# Mutations at the interface between a minibinder and Skp

The starting design was a 70-residue minibinder with two helices lying against the bacterial molecular chaperone Skp. All structures and binding effects described here were computed rather than measured and, however plausible, remain predictions.

Target sequence: MTKHIWSVVALSALAFTTAPAQMKIGHFNSTSVIKLMPEAQDAQRQLDQLVADWQKTINQMQDEWKKKFEEYDKKKLIMTDQRRAETEKELRELDQKMNDFRQQKFGQNGEMFSKQSELMKPVQDKIFKAVQDVAREEGYDYVFDKSGEILLMYSNEKHDLTQKIVDRLKLALPSTTTPERRN

Starting binder: MTKEERFYATLRLIQKTQHRIDMIDRAIAQVEAKGPSEPGEAILALLRAERAAYKQQLSAEYAELDRILS

The predicted pose of the binder on its target:
């Protein structure tokens, strides 16, 4: 007599409920967010003023070089060899001074680079914190910034966090909110 | 484009590229802080490769800025 057929059925049912773990992945457009941030707009204005001041200094040096060259060019046929060599040296030294100034201000690792990093740090810290906060609240494992050179053949709009990040930062949106367009 | 327009266009590209690198550095630090995992190691490899590509792009953008200013 088979009194316990249910034991075989129950054991068969218990074997079979493993599902693969899945990652939850979101995305956002940091370029769209940063355009709305007052701190980023202020950082841009400060950088633009520094750049304008440095360009003014370069223009003044270029004007000085031009004036000296024009006098040299007009007078070179009547100069002594020594006077001509001295003037040519002065022109080279002024040109070198201009090149040194350009590199100091606009070179890689120059003053423009360090000032941009300083001014943008609080902006980037705010964006990063807002992304982390939204990701934790919504249960995302990873969030991509889609303003980069990522080739996305498809992205689910349900996982576009741009608006939630804008809301978290308490930013005003333009009158229309459109998905990121690739240019 | 005028010389001035090219200068500010290049400046905006530099700012954008530098911002991208800085955000990649933050992402790398955050993934490293989670500790080792197979998805984490794959993402770190991707982030480091993209960082290197953006560093090359940044160098080229600064070289263009220097040409404009010369």
């Amino acid at each position: 007599m088979t009194k316990h057929i249910w034991s075989v059925v129950a054991l068969s049912a218990l074997a079979f409920t493993t599902a693969p773990a899945q990652m939850k992945i979101g995305h956002f457009n940091s370029t769209s967010v940063i355009k709305l941030m007052p701190e980023a707009q202020d950082a841009q204005r400060q950088l633009d003023q520094l750049v304008a001041d440095w360009q003014k200094t370069i223009n003044q040096m270029q004007d000085e070089w031009k004036k000296k060259f024009e006098e040299y060019d007009k007078k070179k046929l009547i100069m002594t060899d020594q006077r001509r060599a001295e003037t040519e040296k002065e022109l080279r030294e002024l040109d070198q001074k201009m090149n040194d100034f350009r590199q100091q201000k606009f070179g890689q690792n120059g003053e423009m680079f360090s000032k941009q990093s300083e001014l943008m740090k609080p902006v980037q810290d705010k964006i990063f914190k807002a992304v982390q906060d939204v990701a934790r609240e919504e249960g995302y494992d990873y969030v991509f910034d889609k303003s980069g050179e990522i080739l996305l053949m498809y992205s689910n709009e349900k996982h576009d966090l741009t608006q939630k990040i804008v809301d978290r930062l308490k930013l005003a949106l333009p009158s229309t909110t459109t998905p990121e367009r690739r240019n | 484009m005028t010389k001035e327009e090219r200068f500010y266009a290049t400046l905006r590209l530099i700012q954008k590229t530098q911002h991208r690198i800085d955000m990649i550095d933050r992402a790398i630090a955050q993934v490293e802080a989670k500790g080792p995992s197979e998805p984490g190691e794959a993402i770190l490899a991707l982030l480091r490769a993209e960082r290197a590509a953006y560093k090359q792009q940044l160098s080229a953008e600064y070289a263009e800025l220097d040409r404009i200013l010369s």

Helix 1 supplied most of the interface, running from binder Phe7 on Skp Val51 and Phe106, through a polar centre around Skp Gln116 and Gln124, to Skp Phe128. Helix 2 returned past Skp Tyr142 and ended beside Skp Phe106. Below, target residues are marked Skp, and all others belong to the binder.

## The two ends of the interface

In round 1, with Tyr8Glu and Tyr62Phe in place, the binder was predicted to match the starting design, which remained the current lead. Glu8 gave up the tyrosine's contact with Skp Val51 and hydrogen bond to Skp Gln55, while Phe62 exchanged Skp Phe106 and Met112 for Skp Phe113. Neither tyrosine seemed essential.

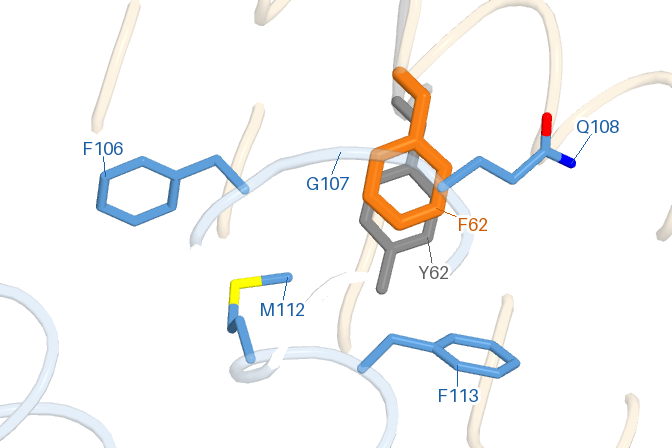
Tyr62Phe, with the old side chain in gray and the new in orange, beside Skp Phe106, Met112 and Phe113 in blue. Here and below, any dashes link polar atoms that lie close in one sampled model; the text goes by what most predictions agree on, which may be fewer bonds.

The Gln30Ala variant of round 2 seemed, by computation, to bind more strongly and became the current lead. Alanine rested on Skp Phe128 as glutamine had, and Tyr54 gained packing against Skp Glu149. A small, nonpolar, helix-favoring residue may suit the aromatic surface better than a flexible amide.

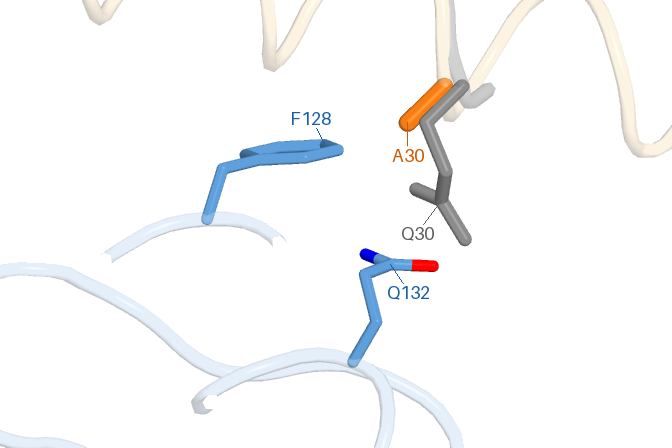
Gln30Ala beside Skp Phe128 and Gln132.

In round 3, Tyr62Phe alone was predicted to leave binding unchanged and was not kept. The ring again traded Skp Phe106 and Met112 for Skp Phe113 while staying on Skp Gly107 and Gln108, suggesting that the hydroxyl mattered little.

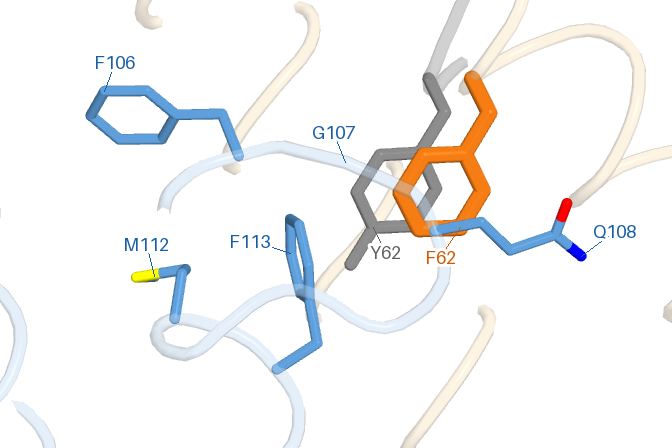
Tyr62Phe with Skp Phe106, Gly107, Gln108 and Phe113.

The round 4 variant, carrying Leu11Met, Gly40Leu and Tyr62Gln, was a weaker predicted binder than the current lead and was dropped. Met11 still touched Skp Val51 and Met112, and Leu40 found no stable partner. Gln62 lost the ring's contacts and met only Skp Phe113, while Pro39 left Skp Met23. Either lost aromatic packing or added bulk at position 40 could have been responsible.

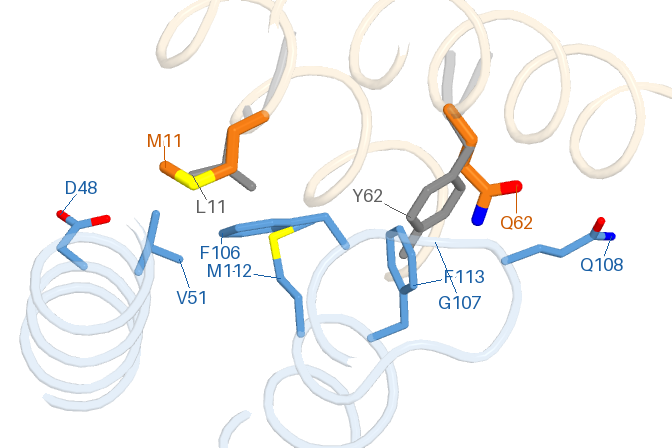
Tyr62Gln and Leu11Met with Skp Val51, Phe106, Met112 and Phe113.

In the presence of Arg20Phe, Ala30Tyr and Leu58Met, modelled binding appeared unaffected in round 5, and the current lead stood. Phe20 lay against Skp Ser147 and Gly148 without arginine's hydrogen bonds, Tyr30 reached Skp Gln132, and Met58 met Skp Phe113. Packing lost elsewhere, on Skp Met23 and Tyr142, may have offset the additions.

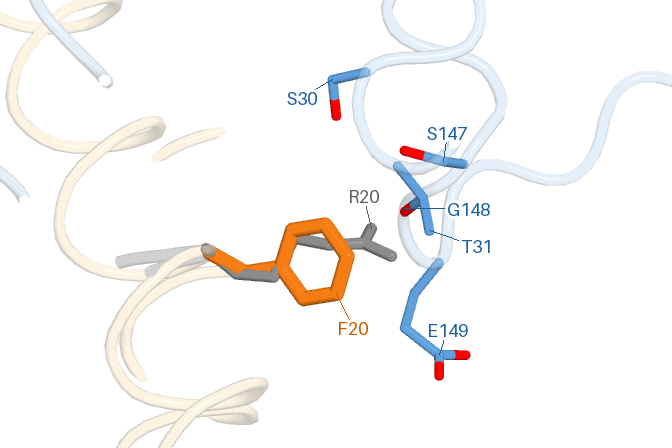
Arg20Phe beside Skp Ser147, Gly148 and Glu149.

## Helix 1 and the edges of helix 2

For Tyr8Val, Ile14Thr and Gln15Tyr in round 6, the model returned unaltered binding, and none was retained. Positions 8 and 14 made little or no contact afterwards. Tyr15 replaced hydrogen bonds to Skp Gln44 and Gln116 with packing that extended to Skp Leu47 and Met112, apparently an even exchange.

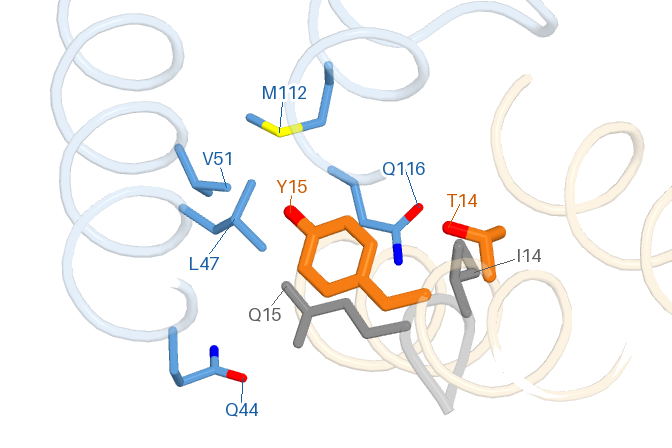
Gln15Tyr and Ile14Thr near Skp Gln44, Leu47, Met112 and Gln116.

With Gln15Asn, Asp66Gln and Ser70Glu, the round 7 binder was expected to equal the current lead and did not replace it. The shorter Asn15 stayed on Skp Gln116 but no longer reached Skp Gln44, Gln66 lost a hydrogen bond to Skp Gln103, and Glu70 made no lasting contact. Such bonds may contribute little where water competes for them.

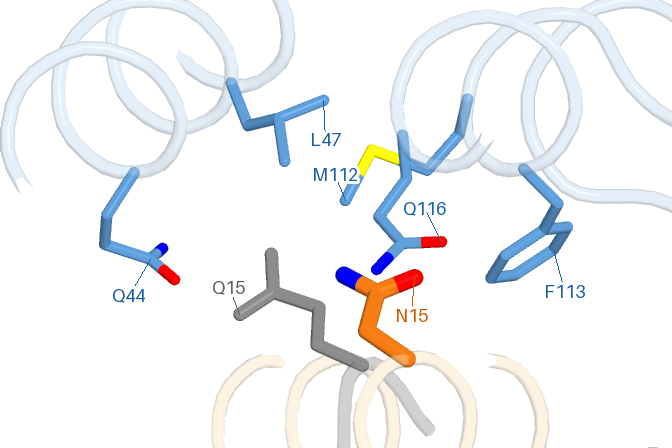
Gln15Asn near Skp Gln44 and Gln116.

In round 8, the Pro39Trp variant seemed in the model to bind about as strongly as the current lead and was set aside. Proline had touched Skp Met23 and Tyr142, whereas tryptophan kept only the former, so the larger ring brought no evident benefit.

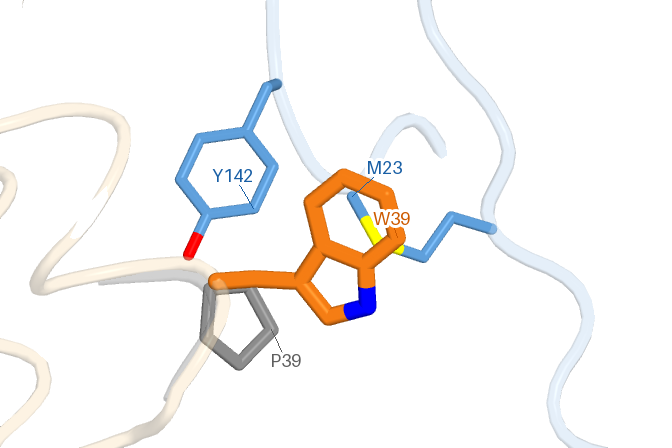
Pro39Trp beside Skp Met23 and Tyr142.

## The polar centre and its flanks

In round 9, Ile14Tyr and Asp22Glu were predicted to strengthen binding, and both were carried forward. Tyr14 settled on Skp Met112 and Phe113, where isoleucine had only grazed the target. Glu22, a methylene longer than aspartate, kept the hydrogen bond to Skp Gln124 and added one to Skp Ser117. Nearby, Gln18 gained bonds to that serine and the Skp Phe113 backbone. Either mutation could have contributed.

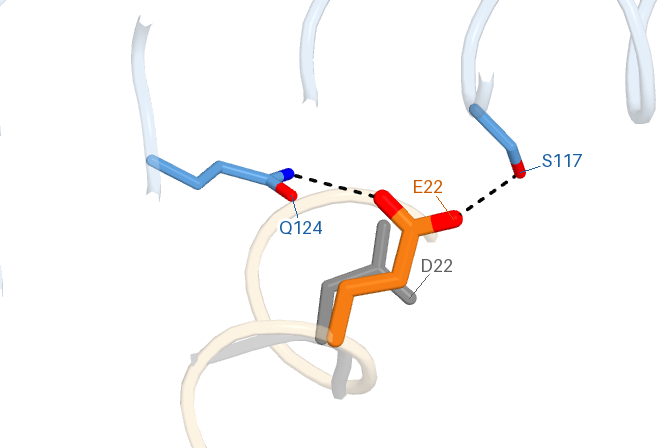
Asp22Glu with Skp Ser117 and Gln124.

Set against the current lead, the Gln18Thr, Tyr54Phe and Ser70Gln variant of round 10 was a far weaker predicted binder and was rejected. Each position lost hydrogen bonding: 18 to Skp Ser117 and the Skp Phe113 backbone, 54 to the Skp Glu149 backbone, and 70 to Skp Arg102. Tyr14 also slipped off Skp Phe113. Threonine was probably too short to stand in for glutamine, although its effect was not isolated.

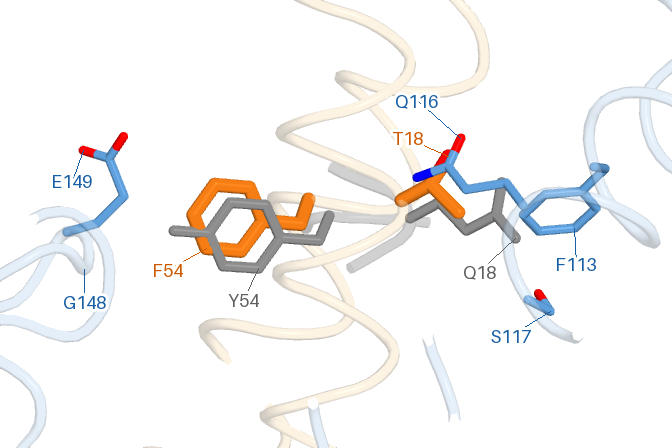
Gln18Thr and Tyr54Phe with Skp Phe113, Ser117 and Glu149.

When round 11 introduced Leu11Val, Tyr14Ile and Arg26Tyr, computed binding appeared enhanced, and this variant became the current lead. Val11 preserved contact with Skp Val51 and Met112, and the restored Ile14 touched Skp Met112. Arg26 had formed a salt bridge with Skp Asp125 but sat near the positively charged Skp Lys121. Tyr26 hydrogen-bonded to both and still lay against Skp Gln124 and Phe128. Relief of charge repulsion is a plausible explanation, though the three mutations were tested only together.

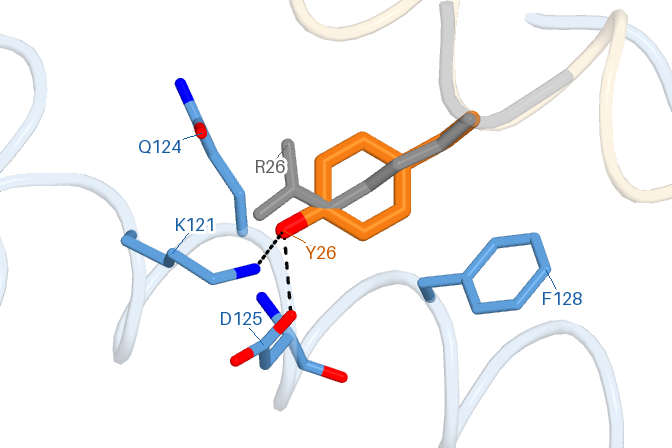
Arg26Tyr among Skp Lys121, Gln124, Asp125 and Phe128.

Model output for Arg20Met in round 12 indicated unaltered binding, so arginine stayed. Methionine gave up the salt bridge and backbone hydrogen bond to Skp Asp145 and merely brushed Skp Ser147. That charge pair apparently added little.

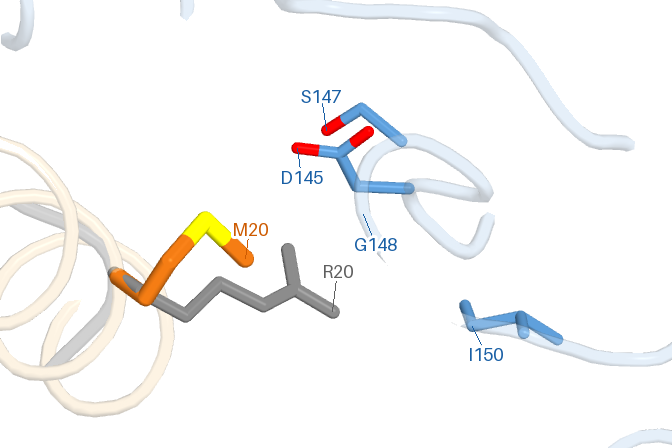
Arg20Met near Skp Asp145, Ser147 and Gly148.

With Phe7Asp, Glu22Met and Tyr54Gln in place, the round 13 binder was predicted to underperform the current lead and was discarded. Asp7 lost the ring's packing on Skp Val51, Gln55 and Phe106, putting a charge beside a largely nonpolar patch. Met22 touched Skp Ser117 and Gln124 without glutamate's hydrogen bonds. Position 54 was marginal before and after, making the other two likelier causes.

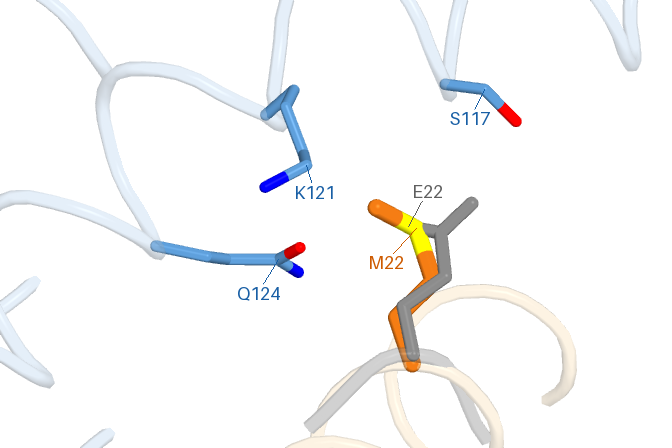
Glu22Met near Skp Ser117, Lys121 and Gln124.

## Outer and central positions

The Asp66Ser and Leu69His variant of round 14 seemed, as modelled, to bind about as well as the current lead, which was retained. Ser66 lost the hydrogen bond to Skp Gln103. His69 kept leucine's packing on Skp Arg102 and Phe106 and bonded to Skp Gln55, perhaps in compensation.

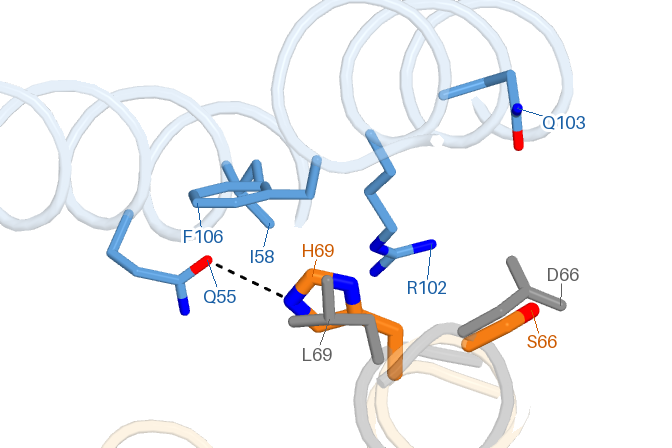
Leu69His and Asp66Ser with Skp Gln55, Arg102, Gln103 and Phe106.

In round 15, Gln18Leu and Tyr26Leu were predicted to weaken binding and were not adopted. Both leucines preserved much of the packing, but Leu18 could not hydrogen-bond to Skp Phe113 or Ser117, nor Leu26 to Skp Lys121 or Asp125. Nonpolar contact alone seemed a poor substitute along this stretch.

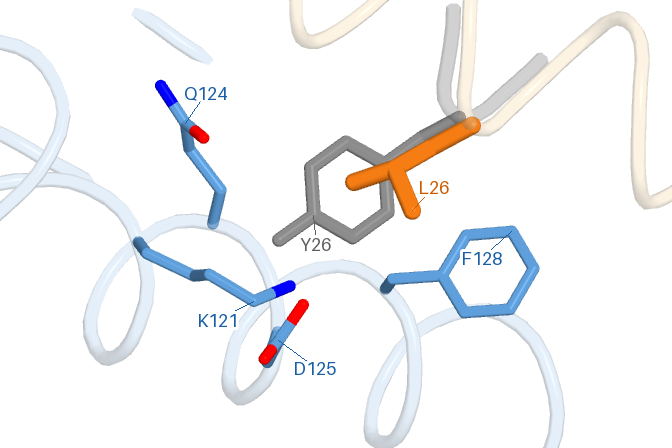
Tyr26Leu beside Skp Lys121, Gln124, Asp125 and Phe128.

The round 16 variant, combining Tyr8Leu, Glu50Asp and Tyr54Gln, was an equivalent predicted binder and left the current lead in place. Leu8 lost contact with Skp Val51, positions 50 and 54 lost their faint approaches to the Skp loop around Glu149, and the Arg20 salt bridge to Skp Asp145 disappeared. All of these contacts appeared dispensable.

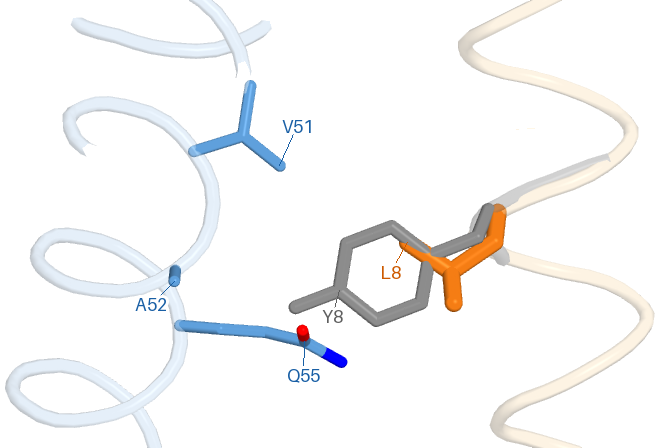
Tyr8Leu near Skp Val51, Ala52 and Gln55.

## The whole interface

The best design was that of round 11, which differed from the start by Leu11Val, Asp22Glu, Arg26Tyr and Gln30Ala. It ranked far above the starting design in predicted binding, and its interface was modelled with confidence.

Final binder: MTKEERFYATVRLIQKTQHRIEMIDYAIAAVEAKGPSEPGEAILALLRAERAAYKQQLSAEYAELDRILS

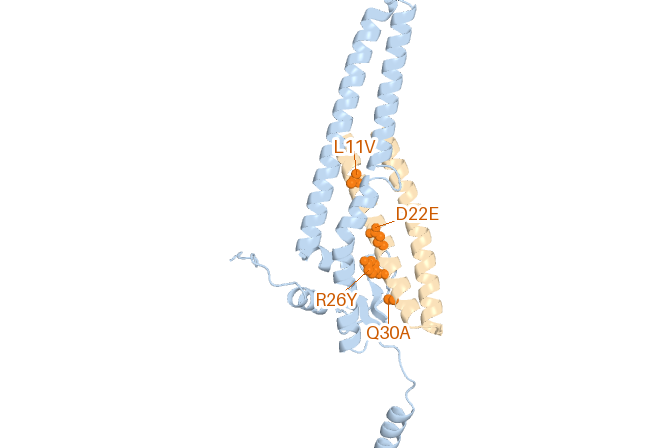
The final complex, with Skp in pale blue, the binder in pale orange and side chains that differ from the start as orange spheres.

The predictions favor long, hydrogen-bonding side chains along the middle of helix 1: Gln18 for Skp Ser117 and the Skp Phe113 backbone, Glu22 for Skp Ser117 and Gln124, and a neutral Tyr26 for Skp Lys121 and Asp125. Around this centre they favor alanine at position 30 against Skp Phe128, the only gain traced to a single mutation, and aromatic rings at positions 7 and 62 near Skp Phe106. Positions 8, 15, 20, 39, 66 and 69 tolerated the replacements tried.

On the evidence of combined mutations, the predictions argue against shortening residue 18, placing purely nonpolar side chains at 18, 22 or 26, returning a positive charge to the neighbourhood of Skp Lys121, and replacing the rings at 7 or 62 with smaller charged or polar groups.